Designing a nanobody against a secretion system C-terminal sorting domain protein from Cytophagales

The target is a secretion system C-terminal sorting domain-containing protein from Cytophagales, and the sequence shown may be one domain of it.

Target sequence, numbered from 1 along the chain: MYNKLIILTFALFLSMTAMAQEVNTNVVSAETSFYNSSVDLNKNRIEIYPNPAVEYVVVQINNSTLENAEFELHSLIGNEIKIDAENLGNGRYKIPVKNYATGYYFVVVKDEATRFKKAFRFLKN

Starting nanobody, also numbered straight through from 1: QVQLQESGGGLVQPGGSLTLSCAASGYTDSIIAIGWFRQAPGKENEGVAAIDTDDNIPTYADSVKGRFTISRDNAKDTVYLRMNSLKPEDTAIYYCASGTEKGGQYTFYDYWGQGTQVTVSS

Predicted starting complex, target first:
């Protein structure tokens, strides 16, 4: 089942010596980057709250590069639910959910101009 | 990568019961939802039932509520769809699908099984 291939995959990458990265081959530069601000990891960072939601959910897009953010809401089985997102400013959008059944939903944040599309799960109580 | 394998389909008379199984393998820790979808001949794919992997809270299509039950065995990475009171309109290929989370982002049912046929014949 798991054979010599698993050992091989972990033996190949190490980070710290960028010039001879085949030296020990298990390290990724991710550990050396924990001092970084993670600016690229923080671009378009999305937070969903409150979660669980009762009357509304806020989508907050931090460090946004989106030009025309659009929002979809889907039930867990894939049905699209028509919504109106209210722009609150500063990258925040409010989605009323009071009248929806209790359960998990996906909010999809997309922007055609920047080819951005990501989905986020939340629980509606 | 996630792989999904369905089983348990077959031929049943109206009013009968079947239980479908979906076994997940690969990077199963990334799975945040597993659902059953079906496609009848000449029709579009539709969601039937899905279960969240954190709380096991199910969601059902209105057409199957009260007849179908989705459940999950966490220890086996297996999801079940128990189908009771089957009707001819339940005839379809049933697919298991998973949504995953990677880096704080969810993918919207991006892994699919091969499907299992359910036929409710008169």
């Amino acid at each position: 089942m798991y054979n010599k291939l698993i050992i091989l995959t972990f033996a190949l990458f190490l980070s710290m010596t960028a010039m001879a990265q085949e030296v020990n081959t298990n390290v990724v530069s991710a550990e050396t980057s924990f001092y970084n601000s993670s600016v690229d990891l923080n671009k378009n960072r999305i937070e969903i709250y409150p979660n669980p939601a009762v009357e509304y959910v806020v989508v907050q897009i931090n460090n946004s590069t989106l030009e025309n953010a659009e929002f979809e809401l889907h039930s867990l089985i894939g049905n699209e639910i028509k919504i109106d997102a209210e722009n609150l400013g500063n990258g925040r959008y409010k989605i009323p959910v009071k009248n929806y059944a209790t359960g998990y939903y996906f909010v999809v944040v997309k922007d055609e101009a920047t080819r951005f599309k990501k989905a986020f799960r939340f629980l509606k109580n | 990568q996630v792989q999904l394998q369905e089983s348990g389909g077959g031929l049943v008379q109206p009013g009968g019961s079947l239980t479908l199984s979906c076994a997940a393998s690969g990077y199963t820790d990334s799975i945040i939802a597993i659902g059953w979808f079906r496609q009848a001949p000449g029709k579009e794919n539709e969601g039937v039932a899905a279960i969240d992997t954190d709380d096991n809270i199910p969601t059902y299509a209105d057409s199957v509520k009260g007849r179908f039950t989705i459940s999950r065995d966490n220890a086996k990475d297996t999801v079940y769809l128990r189908m009771n009171s089957l009707k001819p309109e339940d005839t379809a290929i049933y697919y298991c699908a998973s949504g995953t989370e990677k880096g704080g982002q969810y993918t919207f049912y991006d892994y699919w099984g091969q499907g299992t046929q359910v036929t409710v014949s008169s």

The structures here are computer models, and each verdict on binding comes from a computed score for the modelled interface, not from a measurement.

Position 50 of the binder lies in CDR2 and holds alanine, one of the smallest side chains. What follows if it becomes the larger, branched isoleucine, Ala50Ile? The substitution is predicted to be strongly damaging, and the starting design remains the baseline. In the baseline, Ala50 sits against Leu76 and Ile77 of the target. With Ile50, the model no longer settles on a reliable arrangement of the two proteins. Isoleucine is as greasy as its target neighbors, so polarity is not the likely problem; size probably is.

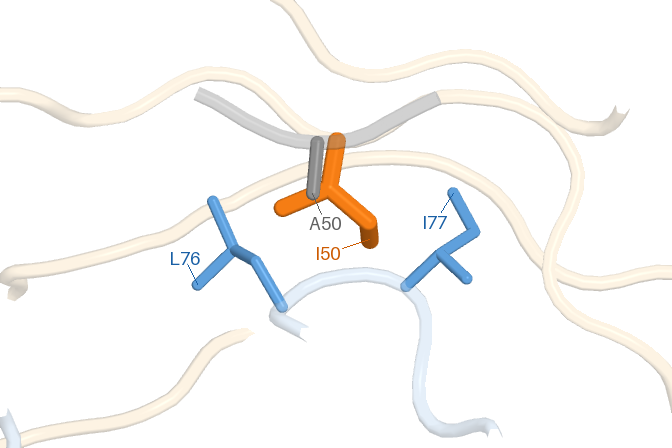
Close-up of Ala50Ile, with the old side chain in gray, the new one in orange and the target's Leu76 and Ile77 in blue. These views use one predicted model apiece and draw its polar contacts as dashes; some don't hold up in repeat predictions, and the text doesn't count them.

Also in CDR2, Asp52 carries a negative charge. How does the binder fare when that charge is exchanged for a greasy side chain, Asp52Leu? Predicted binding is weaker, by a plain margin, and the baseline is unchanged. Asp52 contacts the target's Tyr104 and forms a salt bridge with its Arg121. Leu52 still touches both residues and adds Leu76, but it cannot pair with a positive charge, which is a likely part of the loss. The binding pose also moves, and the binder's Ile32, Ala33 and Ala50 lose contacts with target residues Phe106, Leu76 and Ile77 respectively.

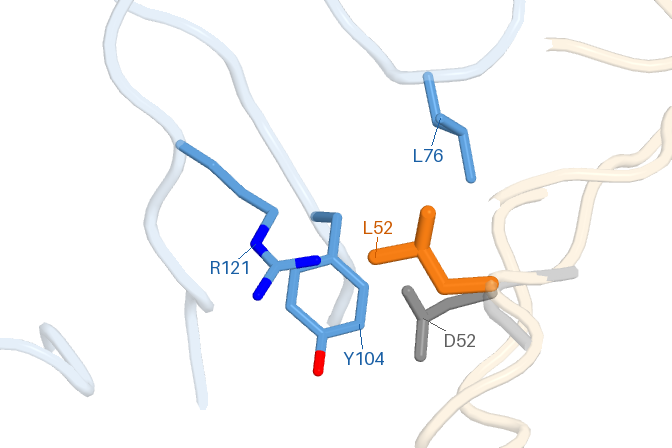
Close-up of Asp52Leu, the old binder laid onto the new pose, with the target's Leu76, Tyr104 and Arg121.

Turn now to CDR3, where the binder has a large aromatic residue at position 106. Would a smaller, purely aliphatic one serve as well, as in Tyr106Ile? The mutant scores clearly above the baseline in the prediction, so it becomes the new baseline. Tyr106 lies against Phe106, Ala119, Phe120 and Arg121 of the target, and its backbone hydrogen-bonds with that of Ala119. Ile106 keeps only the two phenylalanines as firm contacts, and the neighboring Gln105 lets go of the target's Lys118. Isoleucine suits a greasy surface, but a shorter list of contacts does not explain why the prediction improves.

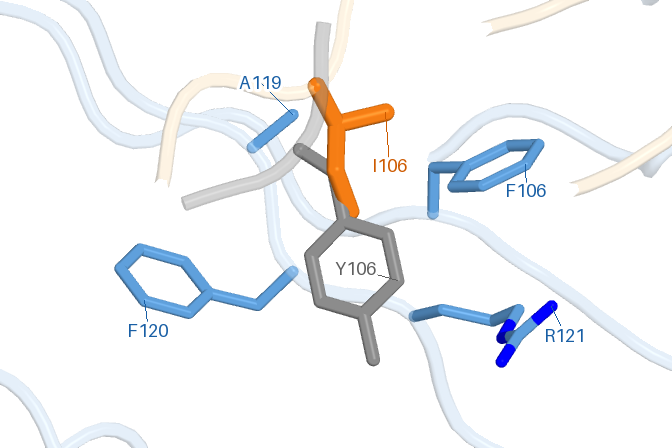
Close-up of Tyr106Ile, with the target's Phe106, Ala119, Phe120 and Arg121.

With Ile106 in place, consider the binder's Tyr109, further along CDR3. Can a bigger aromatic ring replace it, as in Tyr109Trp? This is computed to be highly unfavorable, and the substitution is dropped. The side chain of Tyr109 hydrogen-bonds to the backbone of the target's Leu76. Trp109 packs against Leu76 instead, and the binder's Phe108 comes to rest there too, yet the hydrogen bond is gone. Its loss is a reasonable explanation, since the added greasy contact evidently does not make up for it.

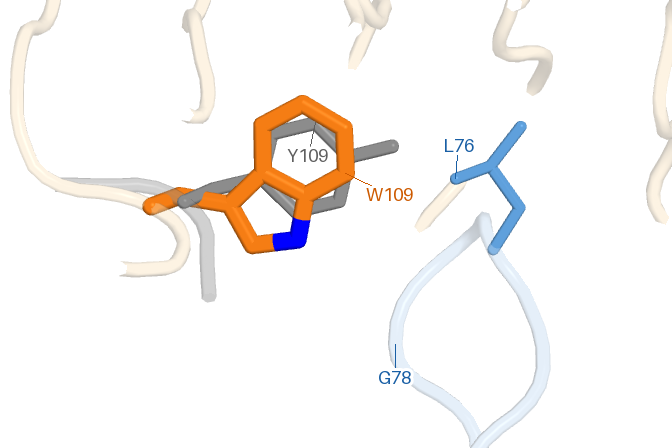
Close-up of Tyr109Trp, with the target's Leu76 and Gly78.

What if the same tyrosine gives way to proline, a compact residue that stiffens the chain, in Tyr109Pro? Predicted affinity is lower, plainly so, and the baseline stands. Pro109 has no lasting contact with the target, and the hydrogen bond to the backbone of Leu76 disappears. The pose shifts, bringing the binder's Gln105 against Lys118 and its Phe108 against Leu76 of the target. Those gains do not rescue the score. Proline's side chain has no group that can hydrogen-bond, which fits the result.

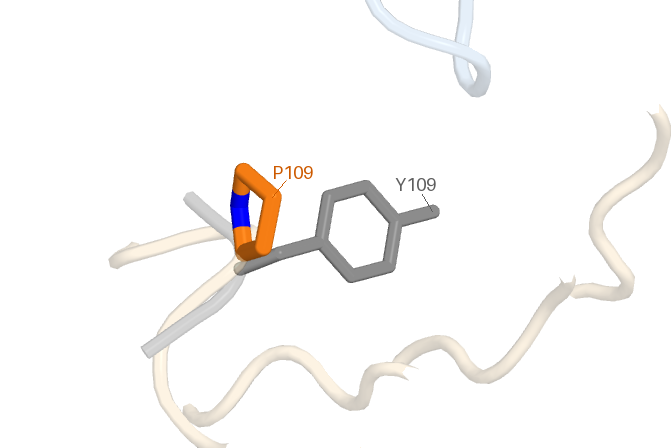
Close-up of Tyr109Pro, the old binder laid onto the new pose, with no target residue close enough to be drawn.

Serine keeps a hydroxyl group, as tyrosine does, but on a much shorter side chain. Is the hydroxyl enough at this position, in Tyr109Ser? The substitution is predicted to be severely damaging, and the baseline does not change. Where Tyr109 had its hydrogen bond to the backbone of the target's Leu76, the model with Ser109 gives no trustworthy placement at all. A likely reading is that the hydroxyl alone is too little, and that tyrosine's size matters as well.

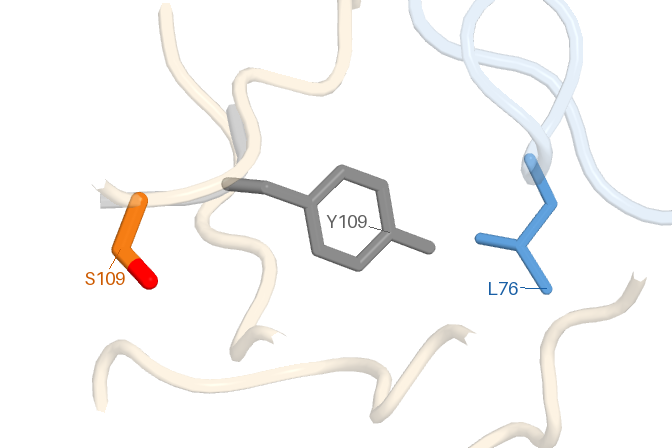
Close-up of Tyr109Ser, the variant laid onto the earlier design's pose, with the target's Leu76.

Next door in CDR3 sits Phe108. How does the binder respond when its aromatic ring is exchanged for a smaller aliphatic side chain, Phe108Leu? The change is predicted to be advantageous by a plain margin, and the baseline now carries both Ile106 and Leu108. Phe108 touches the target's Phe106 and Val108, whereas Leu108 holds on to Phe106 alone. The pose moves, and the binder's Ala33 loses its contact with Leu76. Leucine remains hydrophobic, as this spot seems to need, but the contacts do not show why it should be better than phenylalanine.

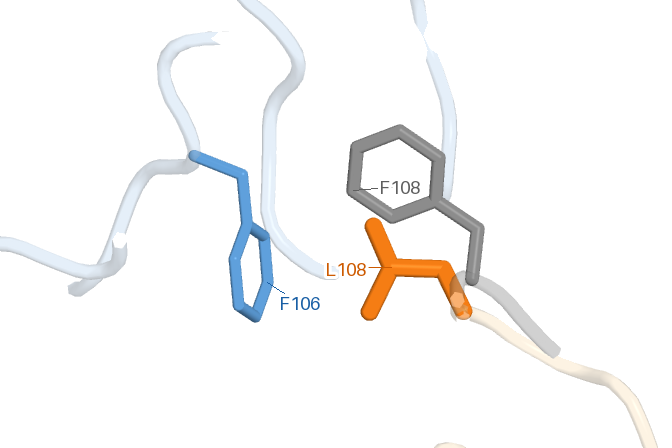
Close-up of Phe108Leu, the old binder laid onto the new pose, with the target's Phe106.

The binder's Gln105, in CDR3, is neutral, and the target has a lysine nearby. Does a negative charge help here, as in Gln105Glu? It is predicted to be tolerated, with no real change in score, and the baseline stays as it was. Gln105 only grazes the target's Lys118, and Glu105 makes no lasting contact with anything on the target. Opposite charges attract, but no salt bridge forms in the model, so the charge probably has little to act on.

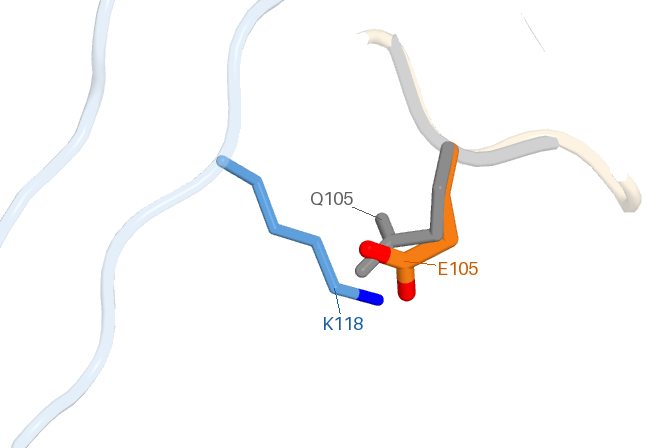
Close-up of Gln105Glu, the old binder laid onto the new pose, with the target's Lys118.

Between the binder's Ile106 and Leu108 lies Thr107. What does trimming it by one methyl group do, in Thr107Ser? Predicted binding is essentially level with the baseline, which is kept. Neither Thr107 nor Ser107 has a steady contact with the target, although the pose shifts somewhat. Both are small and polar, so a near-identical score is unsurprising.

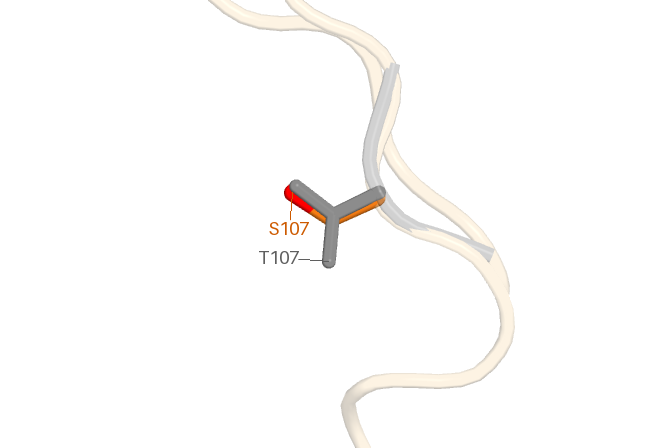
Close-up of Thr107Ser, the old binder laid onto the new pose, with no target residue close enough to be drawn.

Return to position 106, now isoleucine. Can it carry a long, positively charged side chain instead, as in Ile106Arg? The mutant scores far below the baseline in the prediction, and Ile106 stays. In the baseline, Ile106 packs against the target's Phe106, Ala119 and Phe120. Arg106 loses all of that packing and keeps only a backbone-to-backbone hydrogen bond with Ala119. Elsewhere, the binder's Ile32 turns from Phe106 to Arg121, Ala33 gains Leu76, and Phe37 loses Ile77. A charged group is a poor match for a greasy patch, which probably accounts for much of the drop.

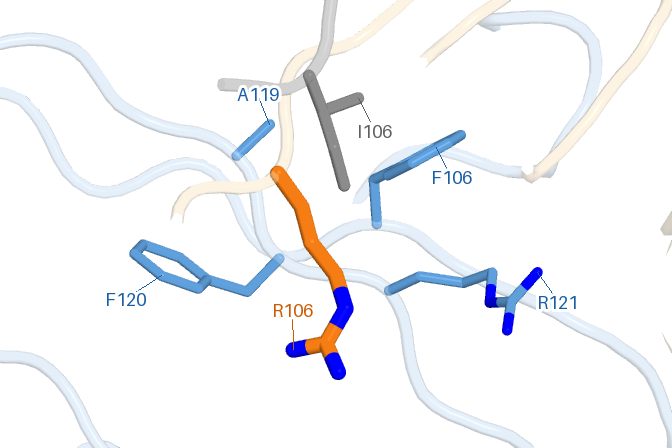
Close-up of Ile106Arg, with the target's Phe106, Ala119, Phe120 and Arg121.

At position 108, now leucine, what becomes of the interface when the side chain is small and polar, Leu108Ser? Predicted affinity is much lower, so the baseline holds. Leu108 packs on the target's Phe106, while Ser108 has no steady partner. The pose shifts, and three other binder residues lose contacts: Ile32 with Phe106, Ala50 with Ile77 and Ile106 with Ala119. The likely cause is the loss of a hydrophobic side chain facing a hydrophobic one.

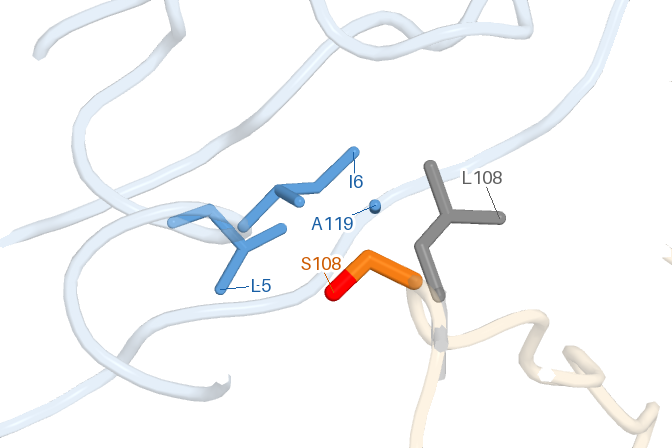
Close-up of Leu108Ser, the old binder laid onto the new pose, with the target's Leu5, Ile6 and Ala119.

In CDR2, Thr59 is a modest, partly polar residue. What does a larger, greasier side chain bring, in Thr59Leu? It is computed to be neither favorable nor unfavorable, and the baseline keeps its threonine. Thr59 rests on the target's Leu76 and Ile77; Leu59 keeps both and adds Ser75. The binder's Ala33 also gains Leu76, but Asp52 loses its salt bridge with Arg121 and Ile57 its contact with Tyr104. The gains and losses may simply offset each other.

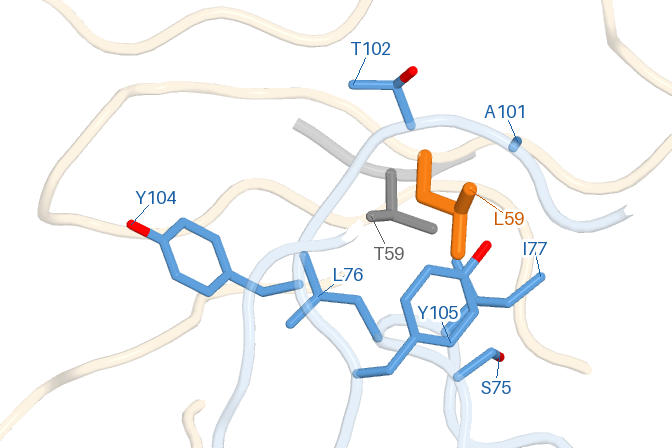
Close-up of Thr59Leu, with the target's Ser75, Leu76, Ile77, Ala101, Thr102, Tyr104 and Tyr105.

Suppose position 108 has no side chain to speak of. How does Leu108Gly compare? Predicted binding is weaker, a plain drop, and Leu108 is retained. Gly108 loses the contact with the target's Phe106. As the pose shifts, the backbone of the binder's Ile32 hydrogen-bonds to Arg121, its side chain moves from Phe106 to Arg121, and Ala33 gains Leu76; in exchange, Phe37 loses Ile77 and Asp52 its salt bridge with Arg121. The missing hydrophobic side chain is again the simplest explanation.

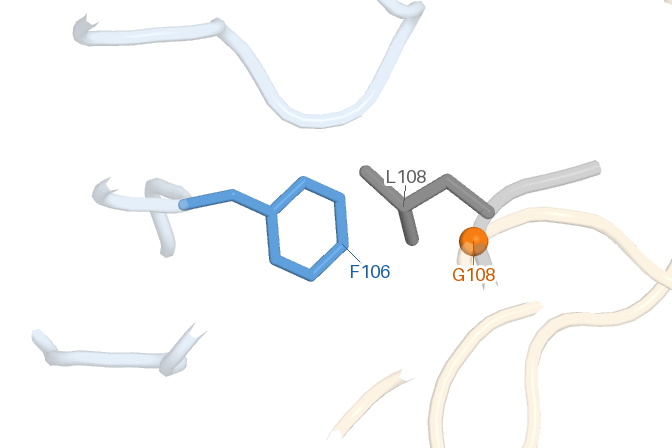
Close-up of Leu108Gly, with the target's Phe106.

Can the binder's Ala50 be replaced by the bulkiest side chain of all, in Ala50Trp? The prediction is strongly damaging, and alanine stays. The baseline's contacts with the target's Leu76 and Ile77 give way to a model with no dependable pose. As with isoleucine, the new residue is hydrophobic, so bulk is the more probable obstacle.

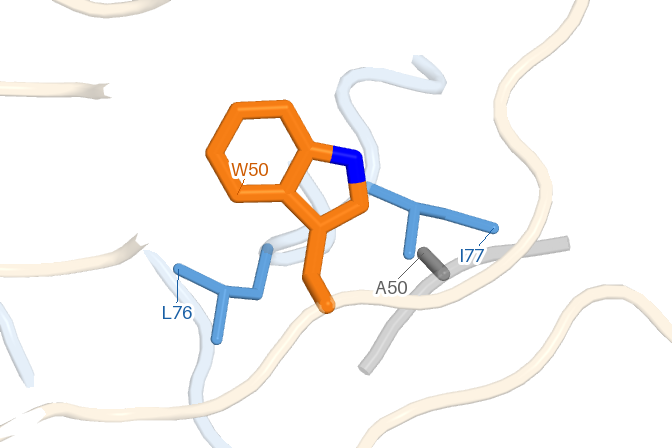
Close-up of Ala50Trp, with the target's Leu76 and Ile77.

The binder's own Gly103 lies in CDR3. What does a polar side chain do there, in Gly103Asn? It is predicted to be tolerated, scoring about even with the baseline, which is left alone. Neither Gly103 nor Asn103 makes steady contact with the target, although the pose shifts. A residue that stays clear of the partner can plausibly change without much effect.

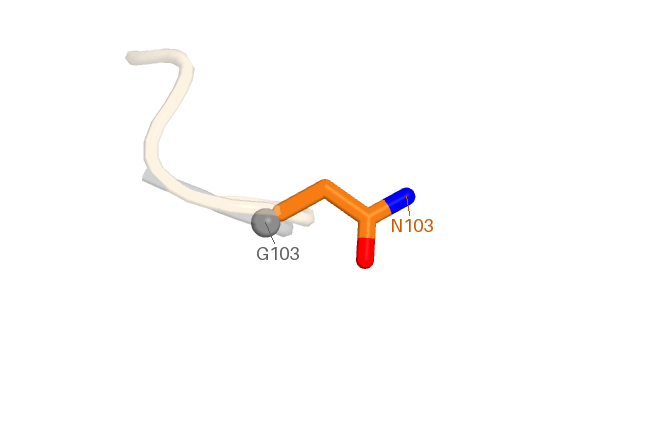
Close-up of Gly103Asn, the old binder laid onto the new pose, with no target residue close enough to be drawn.

Tyrosine is large too, but has a polar hydroxyl. Does that make it acceptable at position 50, in Ala50Tyr? It is computed to be highly unfavorable, and the baseline is unaltered. Once more the contacts of Ala50 with the target's Leu76 and Ile77 are replaced by an arrangement the model cannot place with confidence. The hydroxyl brings no visible relief, which again points to size.

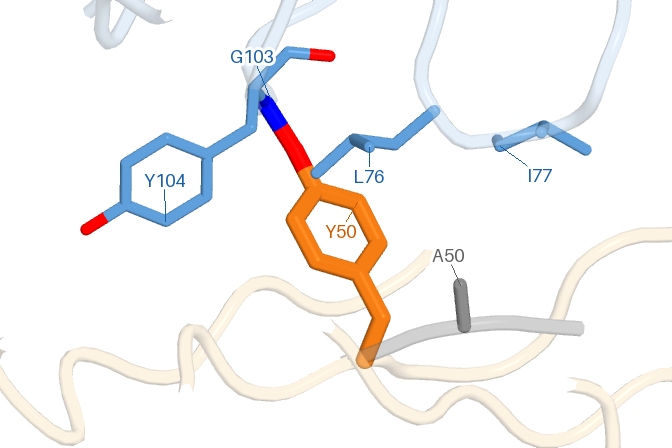
Close-up of Ala50Tyr, with the target's Leu76, Ile77, Gly103 and Tyr104.

Near the start of CDR3, the binder has Gly99. What follows from adding a small hydroxyl-bearing side chain, in Gly99Ser? Predicted binding is plainly stronger, and the substitution joins the baseline. Gly99 has no steady contact, and Ser99 only brushes the target's Phe106. Around it, the backbone of the binder's Ile32 gains a hydrogen bond to Arg121 and Ala33 gains Leu76, while Asp52 loses its salt bridge with Arg121. The new contacts may help, but they do not settle the cause.

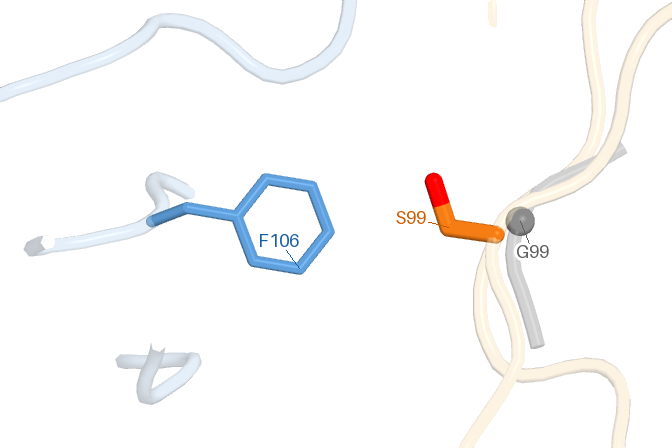
Close-up of Gly99Ser, with the target's Phe106.

This last mutant is the best design overall. It carries Gly99Ser/Tyr106Ile/Phe108Leu and is predicted to bind far better than the starting nanobody, with a confidently modelled interface.

Best design: QVQLQESGGGLVQPGGSLTLSCAASGYTDSIIAIGWFRQAPGKENEGVAAIDTDDNIPTYADSVKGRFTISRDNAKDTVYLRMNSLKPEDTAIYYCASSTEKGGQITLYDYWGQGTQVTVSS

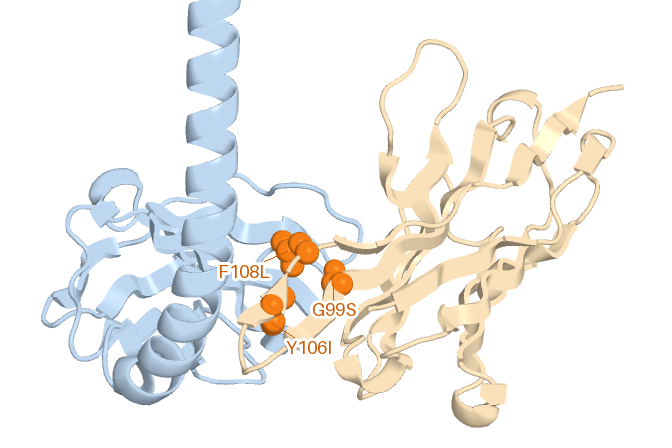
The whole final complex, with the target in pale blue, the binder in pale orange and the side chains that differ from the start as orange spheres.

What, then, does this target want from a binder? The predictions favor a hydrophobic CDR3 tip against the target's Phe106, Ala119 and Phe120. At position 106, isoleucine does better than tyrosine, and arginine does far worse. At 108, leucine does better than phenylalanine, while serine and glycine both lose ground. Medium-sized aliphatic residues are therefore the best found at both places, and charge at 106 or a missing hydrophobic side chain at 108 is best avoided.

Beside the target's Leu76 and Ile77, position 50 should stay small: isoleucine, tryptophan and tyrosine all fail there by a large margin. Position 109 favors tyrosine, whose side chain hydrogen-bonds to the backbone of Leu76; tryptophan, proline and serine all lose that bond and score lower. Position 59 accepts threonine or leucine equally.

Around the target's Arg121 and Tyr104, acidic residues in CDR2 look useful. Aspartate is preferred to leucine at 52, yet its salt bridge is absent from the best design, where Asp54 still pairs with Arg121, so that one bond is not indispensable. Asp55, which hydrogen-bonds to Tyr104, was never varied, so its importance remains open. Serine is favored over glycine at 99 for reasons that stay unclear, and positions 103, 105 and 107 tolerated the single change tried at each, which makes them poor places to look for large gains.